Scientist: A proline marks the start of a helix on our target, a WYL domain-containing protein from Duncaniella, and a helical minibinder of 68 residues lies against it.

Target sequence: MGVTRQIGDKPRHVVIDIDSTQAPYIESKPFHRSQKVEQRFDDGSIRISLKVVINNELVRLILGYGGHAEVIAPPELRVKVAESVIKAADRYRE

Starting binder: SEERREVESFVAALREAAREGSARIIRYALRVMRDYARDNPEFRDELREVERELERALAEREREARRQ

Folding the sequences together gives this model.
């Protein structure tokens, strides 16, 4: 995996679920000006959408939410974020 | 087309997971790929080759773990 690797260079439709603890925060400080709340769930979590270029900056921002954020779409972003989470988790195993 | 580019980007990410990923990563990538193929049946055949690549990579990782 190269440091300069990009998944794409055009804005993509990105969907992320944010849990109830961080939902108020992300609504007040959006990932991007294109952020919309697509759904509010009964448990206080939300589903948001973005129209953004998928790159390492976006991945780092999502990872900053740790277990409070889950990428729903697109699938390559979901895989990329999951790779980093799994690698991180493995480093902290006994 | 935009859909074509999305599938190409996804295949590239899956192949990277096959090359670089642990068994856990490859297993997760397979799940994401299979869900995508179920939801997008027009790309199922196109994704079949990378599915086999992931399955072979997973089998290799699992054999390595048994030796250790």
């Amino acid at each position: 995996m190269g440091v300069t690797r990009q998944i794409g260079d055009k804005p993509r439709h990105v969907v992320i679920d944010i849990d109830s603890t961080q939902a108020p925060y992300i609504e007040s400080k959006p990932f991007h000006r294109s952020q919309k709340v697509e759904q509010r769930f009964d448990d206080g979590s939300i589903r948001i959408s973005l129209k953004v270029v998928i790159n390492n900056e976006l991945v780092r921002l999502i990872l900053g939410y740790g277990g409070h954020a889950e990428v729903i779409a697109p699938p390559e972003l979901r895989v990329k974020v999951a790779e980093s989470v799994i690698k991180a988790a493995d480093r902290y195993r006994e | 087309s935009e859909e074509r580019r999305e599938v190409e980007s996804f295949v590239a990410a899956l192949r990277e997971a096959a090359r670089e990923g642990s068994a856990r990563i490859i297993r997760y990538a397979l799940r994401v790929m299979r869900d995508y193929a179920r939801d997008n049946p027009e790309f199922r055949d196109e994704l079949r080759e990378v599915e086999r690549e992931l399955e072979r990579a997973l089998a290799e990782r699992e054999r390595e773990a048994r030796r250790q």

Colleague: That is the target's Pro75, and its helix runs on through Asp90. All structures and binding changes here are computational predictions, not observations. Each variant mutates the binder and is compared with the reference, the best design so far.

Scientist: Binder Phe10, in the first helix, rests on target Pro75 and Glu76. Is Phe10 to Lys likely to hurt the interaction?

Colleague: Yes, it is predicted to hurt badly, and no reliable pose emerges. A flexible, charged chain probably cannot replace an aromatic ring against proline.

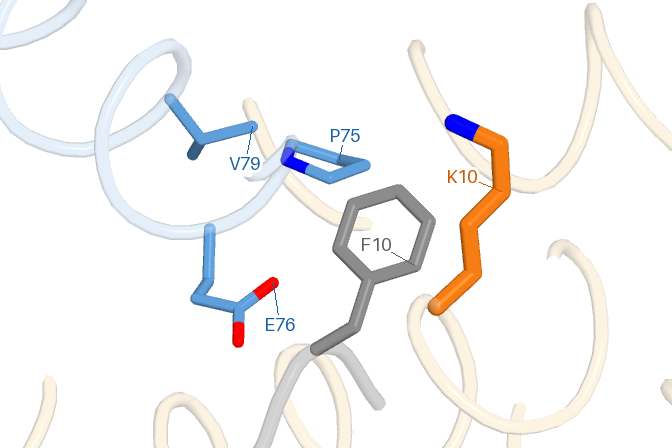
Phe10 to Lys by target Pro75, Glu76 and Val79, with the old side chain gray, the new orange and target residues blue. Dashes in these pictures mark polar contacts in a single prediction; some don't hold up in repeat predictions, and the text doesn't count them.

Scientist: Would Glu6 to Lys, Leu14 to Thr and Glu20 to Ala leave predicted binding unaffected? Glu6 grazes target Arg12 and Pro74 through Glu76, Leu14 grazes Val79, and Glu20 has no steady partner.

Colleague: No, predicted binding drops sharply. Lys6 meets target Arg12, possibly an unfavorable pairing of positive charges, and binder Val32 loses Arg78.

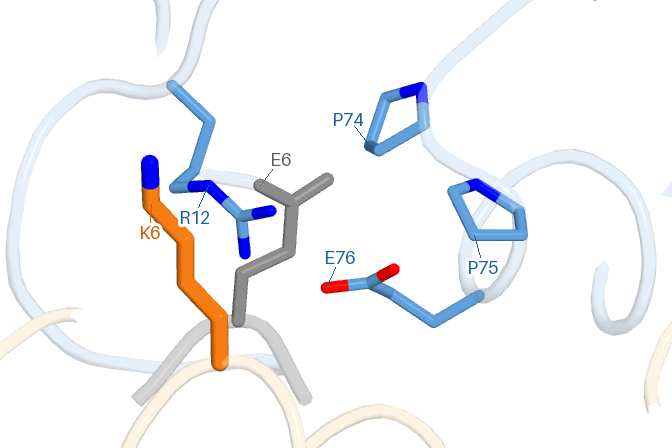
Glu6 to Lys by target Arg12, Pro74, Pro75 and Glu76.

Scientist: Tell me whether the variant with Ala13 to Lys, Val32 to Thr, Asp39 to Ala and Glu49 to Pro is predicted to bind better or worse. Ala13 touches target Glu76; Val32, in the second helix, touches Pro75, Arg78 and Val79; the others lack steady contacts.

Colleague: Better, by prediction, so this becomes the reference. Lys13 lies along target Glu76, Val79 and Lys80 and forms a salt bridge with Glu83, while Thr32 keeps Pro75 and Val79. Lysine's reach and charge plausibly help, though four mutations share the credit.

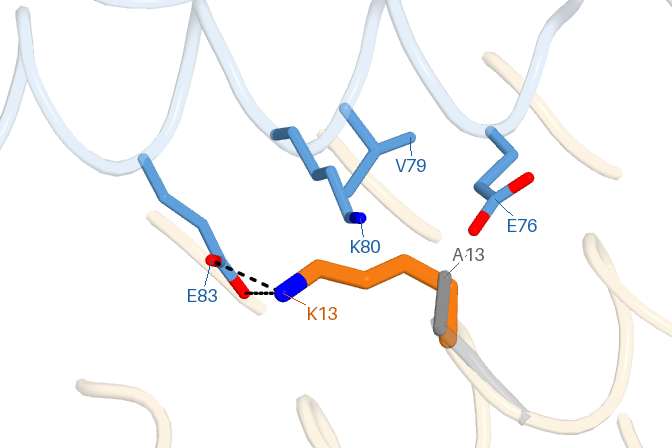
Ala13 to Lys by target Glu76, Val79, Lys80 and Glu83.

Scientist: Are Glu6 to Tyr, Lys13 to Ala and Ala17 to Val neutral together? Glu6 now touches target Pro74 and Pro75, Lys13 bridges to Glu83, and Ala17 skims Glu83.

Colleague: No, they are predicted to be very detrimental. Tyr6 moves onto target Arg12, Val17 adds little, and Ala13 hardly reaches Glu76. The missing bridge may contribute.

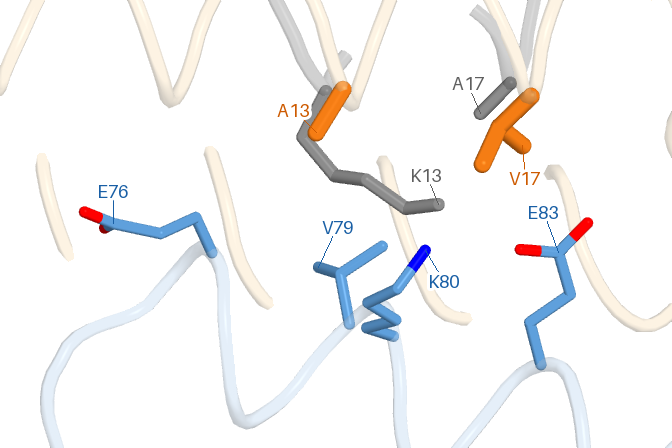
Lys13 to Ala and Ala17 to Val by target Glu76, Val79, Lys80 and Glu83.

Scientist: Do Glu2 to Thr, Glu6 to Tyr and Phe10 to Thr improve computed affinity? Glu2 brushes target His13, Glu6 touches both prolines, and Phe10 covers Pro75.

Colleague: No, predicted affinity falls steeply, with no dependable pose. Losing the Phe10 ring is again a suspect.

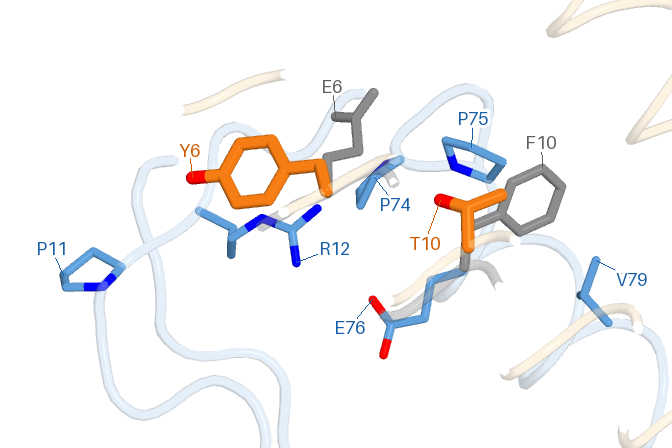
Glu6 to Tyr and Phe10 to Thr by target Arg12, Pro74, Pro75 and Glu76.

Scientist: Would Arg5 to Glu, Lys13 to Met, Tyr28 to Phe and Thr32 to Ser hurt? Arg5 lies near target Lys10 and Arg12, Lys13 pairs with Glu83, Tyr28 hydrogen-bonds to Arg78, and Thr32 touches Pro75 and Val79.

Colleague: Yes, heavily, in the model. Glu5 finds no steady partner, and Phe28 contacts target Arg78, Val79 and Ala82. Met13 cannot form the salt bridge and Ser32 barely reaches its neighbors, either of which could be costly.

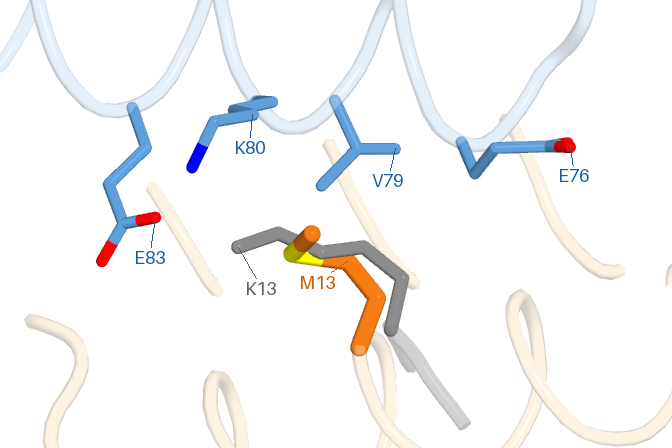
Lys13 to Met by target Glu76, Val79, Lys80 and Glu83.

Scientist: Would Tyr28 to Phe alone leave modelled binding unaffected? Besides bonding to target Arg78, the tyrosine touches Ala82 and Ile86.

Colleague: No, predicted binding rises, and this is the new reference. Phe28 keeps Ala82 and Ile86 and leans against Arg78. The hydrogen bond may not have repaid the cost of pulling a hydroxyl out of water.

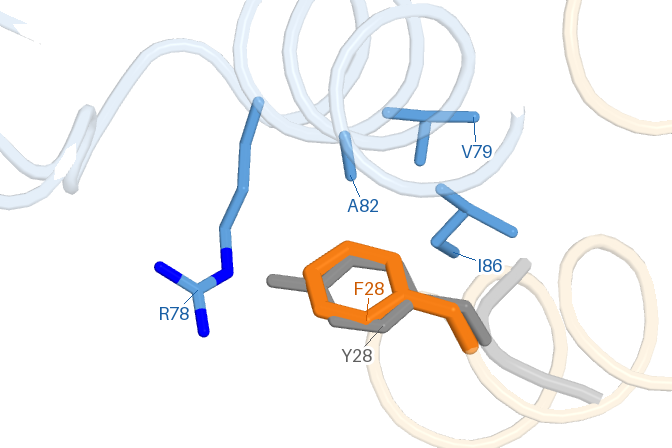
Tyr28 to Phe by target Arg78, Val79, Ala82 and Ile86.

Scientist: Ala29 just brushes target Val79. Is Ala29 to Val better or worse?

Colleague: Much worse, as modelled. Val29 presses on Val79, while binder Lys13 loses both Val79 and its bridge to Glu83. The extra bulk seems to shift how the helices sit, so added contact need not help.

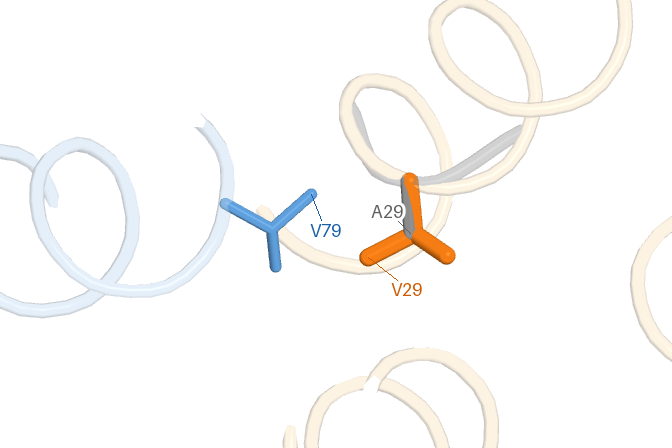
Ala29 to Val by target Val79.

Scientist: Is combining Ile25 to Pro, Phe28 to Leu and Ala29 to Leu neutral? Ile25 touches target Glu83, Ile86 and Lys87; Phe28 touches Arg78, Ala82 and Ile86; Ala29 skims Val79.

Colleague: No, it is predicted to be highly detrimental, leaving no credible pose. Proline may distort the second helix, and Leu29 may crowd the interface.

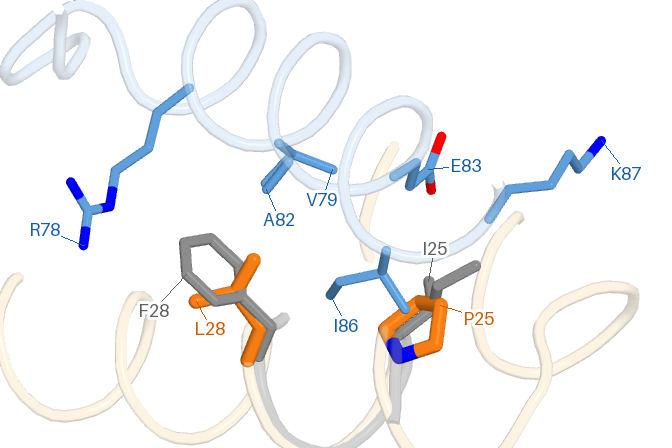
Phe28 to Leu and Ile25 to Pro by target Arg78, Ala82, Glu83, Ile86 and Lys87.

Scientist: Do Lys13 to Glu, Ala17 to Val, Ile25 to Leu and Thr32 to Met improve predicted affinity? The originals line the target helix from Pro75 to Lys87, with Lys13 bridging to Glu83.

Colleague: No, computed affinity drops a long way. Met32 adds target Arg78, but Leu25 keeps only Glu83, and Glu13 only Glu76. An acid facing those glutamates is probably unwelcome.

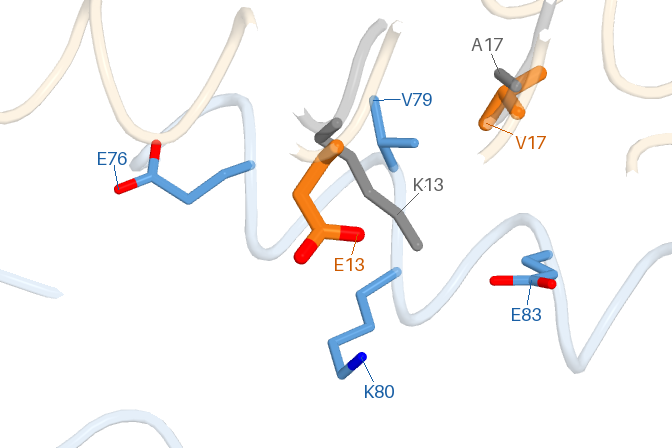
Lys13 to Glu and Ala17 to Val by target Glu76, Val79, Lys80 and Glu83.

Scientist: Are Arg5 to Glu, Ser9 to Ala and Arg24 to Ala likely to hurt? Arg5 is near target Lys10, Ser9 grazes Glu76, and Arg24 touches Ile86 and bridges to Asp90 near Arg93.

Colleague: No, they are predicted to help, and the reference takes all three. Glu5 pairs with target Lys10, Ala9 settles on Glu76, and Ala24 only skims Ile86. Relieving two like-charge pairings may outweigh the lost bridge.

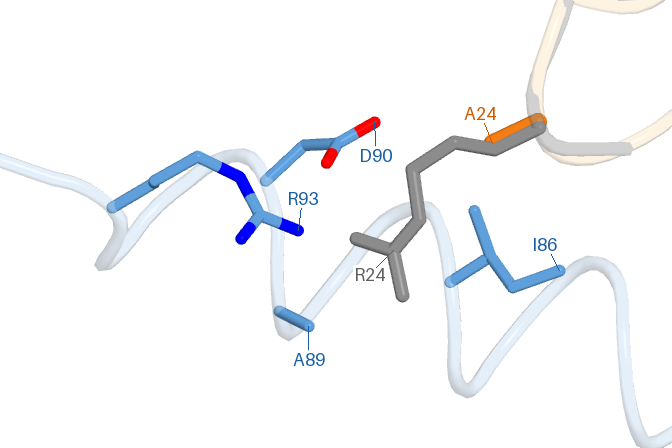
Arg24 to Ala by target Ile86, Ala89, Asp90 and Arg93.

Scientist: Would Glu5 to Arg, Ala9 to Gly, Lys13 to Ala and Ala24 to Arg leave expected binding unaffected? The present residues meet target Lys10, Glu76, Glu83 and, faintly, Ile86, respectively.

Colleague: No, modelled binding drops. Arg24 regains target Asp90, but the bridges to Lys10 and Glu83 vanish. Gly9 hardly touches Glu76 and may also loosen its helix.

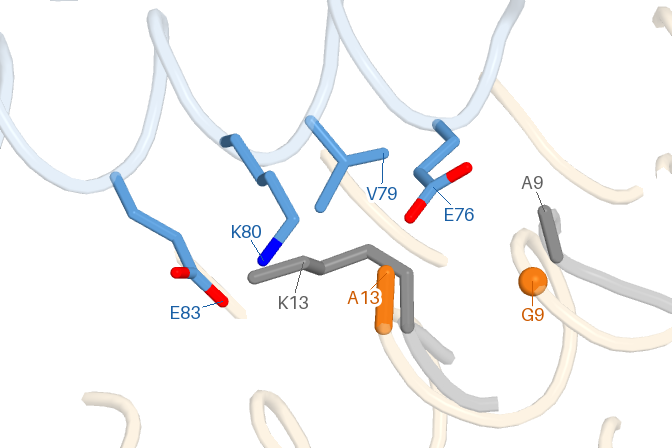
Lys13 to Ala and Ala9 to Gly by target Glu76, Val79, Lys80 and Glu83.

Scientist: Is the variant with Ala9 to Lys, Ile25 to Phe and Tyr36 to Asp predicted to bind better or worse? Ala9 touches target Glu76; Ile25 touches Glu83, Ile86 and Lys87; Tyr36 touches Pro75.

Colleague: Worse, the model suggests. Lys9 approaches target Arg12, a possible repulsion. Phe25 trades Lys87 for Val79, and Asp36 still meets Pro75 but offers it no ring.

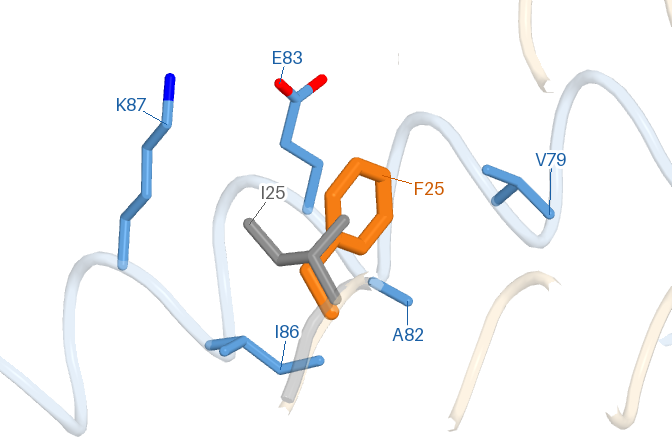
Ile25 to Phe by target Val79, Ala82, Glu83, Ile86 and Lys87.

Scientist: Are Glu2 to Asp, Lys13 to Glu, Ala17 to Ile and Phe28 to Leu neutral? Glu2 has no steady partner, Lys13 bridges to target Glu83, Ala17 skims it, and Phe28 covers Arg78, Ala82 and Ile86.

Colleague: No, the predicted loss is large, although Asp2 pairs with target Lys10, Glu13 pairs with Lys80, and Ile17 reaches Val79. The new bridges apparently cannot offset changes such as losing Glu83 or Leu28 leaving Arg78.

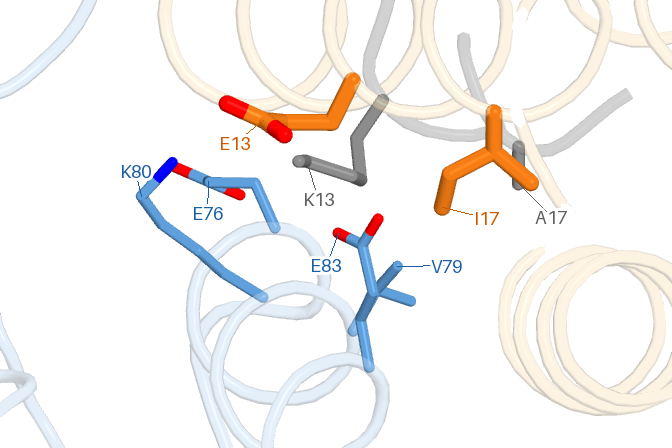
Lys13 to Glu and Ala17 to Ile by target Glu76, Val79, Lys80 and Glu83.

Scientist: Do Glu6 to Leu, Ala9 to Asp and Glu16 to Gln improve modelled affinity? Glu6 now bridges to target Arg12 and touches both prolines, Ala9 touches Glu76, and Glu16 lies near Glu83.

Colleague: No, predicted affinity is about steady, so the reference stays. Leu6 keeps the prolines and Gln16 has no steady contact. Asp9 pairs with the target's Arg5 and binder Glu5 with Arg12, perhaps compensating for the lost bridge.

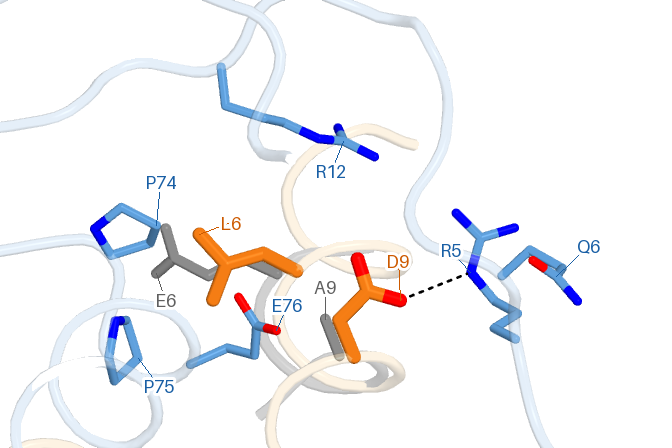
Glu6 to Leu and Ala9 to Asp by target Arg5, Arg12, Pro74, Pro75 and Glu76.

Scientist: Is Glu6 to Val alone likely to hurt, given those same contacts with target Arg12 and the prolines?

Colleague: No, the predicted interaction stays about the same, and the reference stands. Val6 keeps only Pro75, which suggests the Arg12 bridge is worth little.

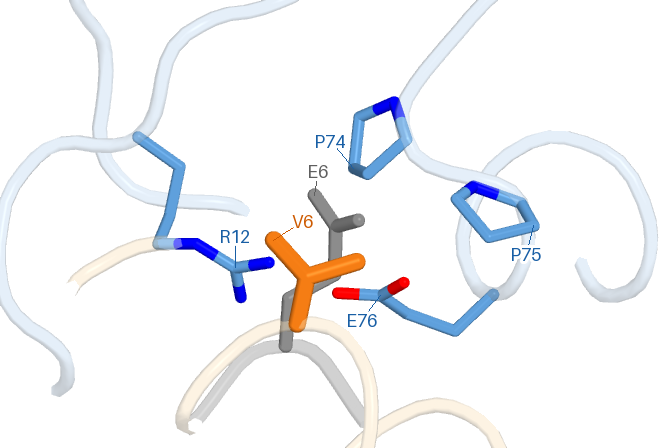
Glu6 to Val by target Arg12, Pro74, Pro75 and Glu76.

Scientist: Would Glu6 to Leu, Phe10 to Tyr and Ala24 to Ile leave computed binding unaffected? Glu6 meets target Arg12 and the prolines, Phe10 covers Pro75 and Glu76, and Ala24 skims Ile86.

Colleague: No, expected binding drops sharply. Leu6 touches Pro74, Tyr10 keeps both partners and Ile24 gains Ile86, but binder Ala9 loses Glu76 and Thr32 loses Pro75. The added hydroxyl or bulk may shift the fit; the contacts don't say which.

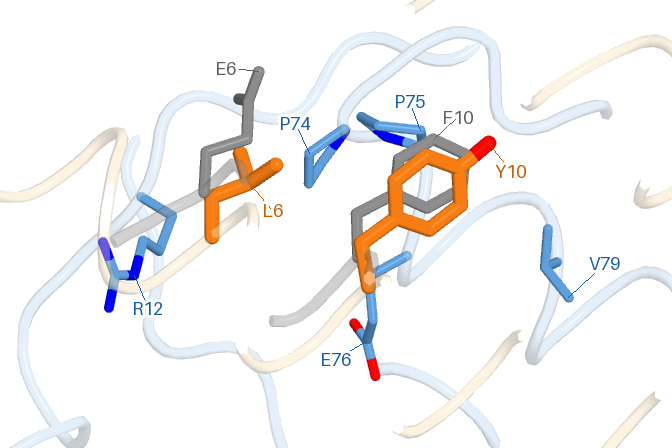
Glu6 to Leu and Phe10 to Tyr by target Arg12, Pro74, Pro75, Glu76 and Val79.

Scientist: Which design comes out best?

Colleague: The one carrying Arg5 to Glu, Ser9 to Ala, Ala13 to Lys, Arg24 to Ala, Tyr28 to Phe, Val32 to Thr, Asp39 to Ala and Glu49 to Pro. It is predicted to bind far better than the start, with a confidently modelled interface.

Its sequence: SEEREEVEAFVAKLREAAREGSAAIIRFALRTMRDYARANPEFRDELRPVERELERALAEREREARRQ

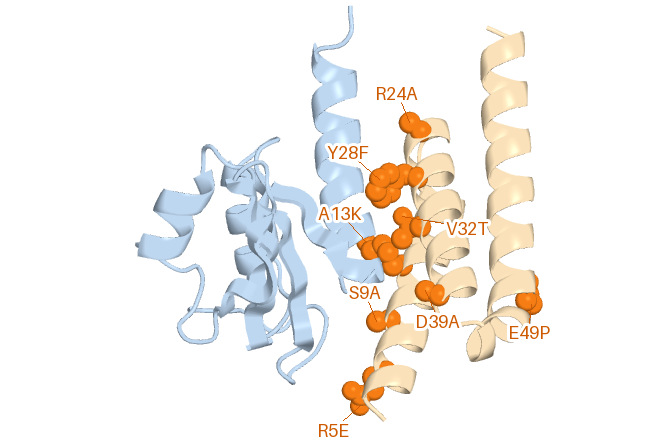
The final complex, with the target pale blue, the binder pale orange and side chains that differ from the start as orange spheres.

Scientist: So what does this target want from a binder?

Colleague: The predictions favor nonpolar cover along its helix: binder Phe10 on target Pro75 and Glu76, Phe28 on Arg78, Ala82 and Ile86, and Ile25 on Glu83, Ile86 and Lys87, with Thr32 and Tyr36 also meeting Pro75. They favor Lys13 reaching target Glu83 and Glu5 facing Lys10, though neither is tested alone. Binder position 6 tolerates glutamate or valine, and alanine suits positions 24 and 29. The predictions disfavor extra bulk at 29, a hydroxyl on Phe28 and replacing Phe10 and, less certainly, an acid at 13, proline at 25 or positive charges near target Lys10 and Arg12.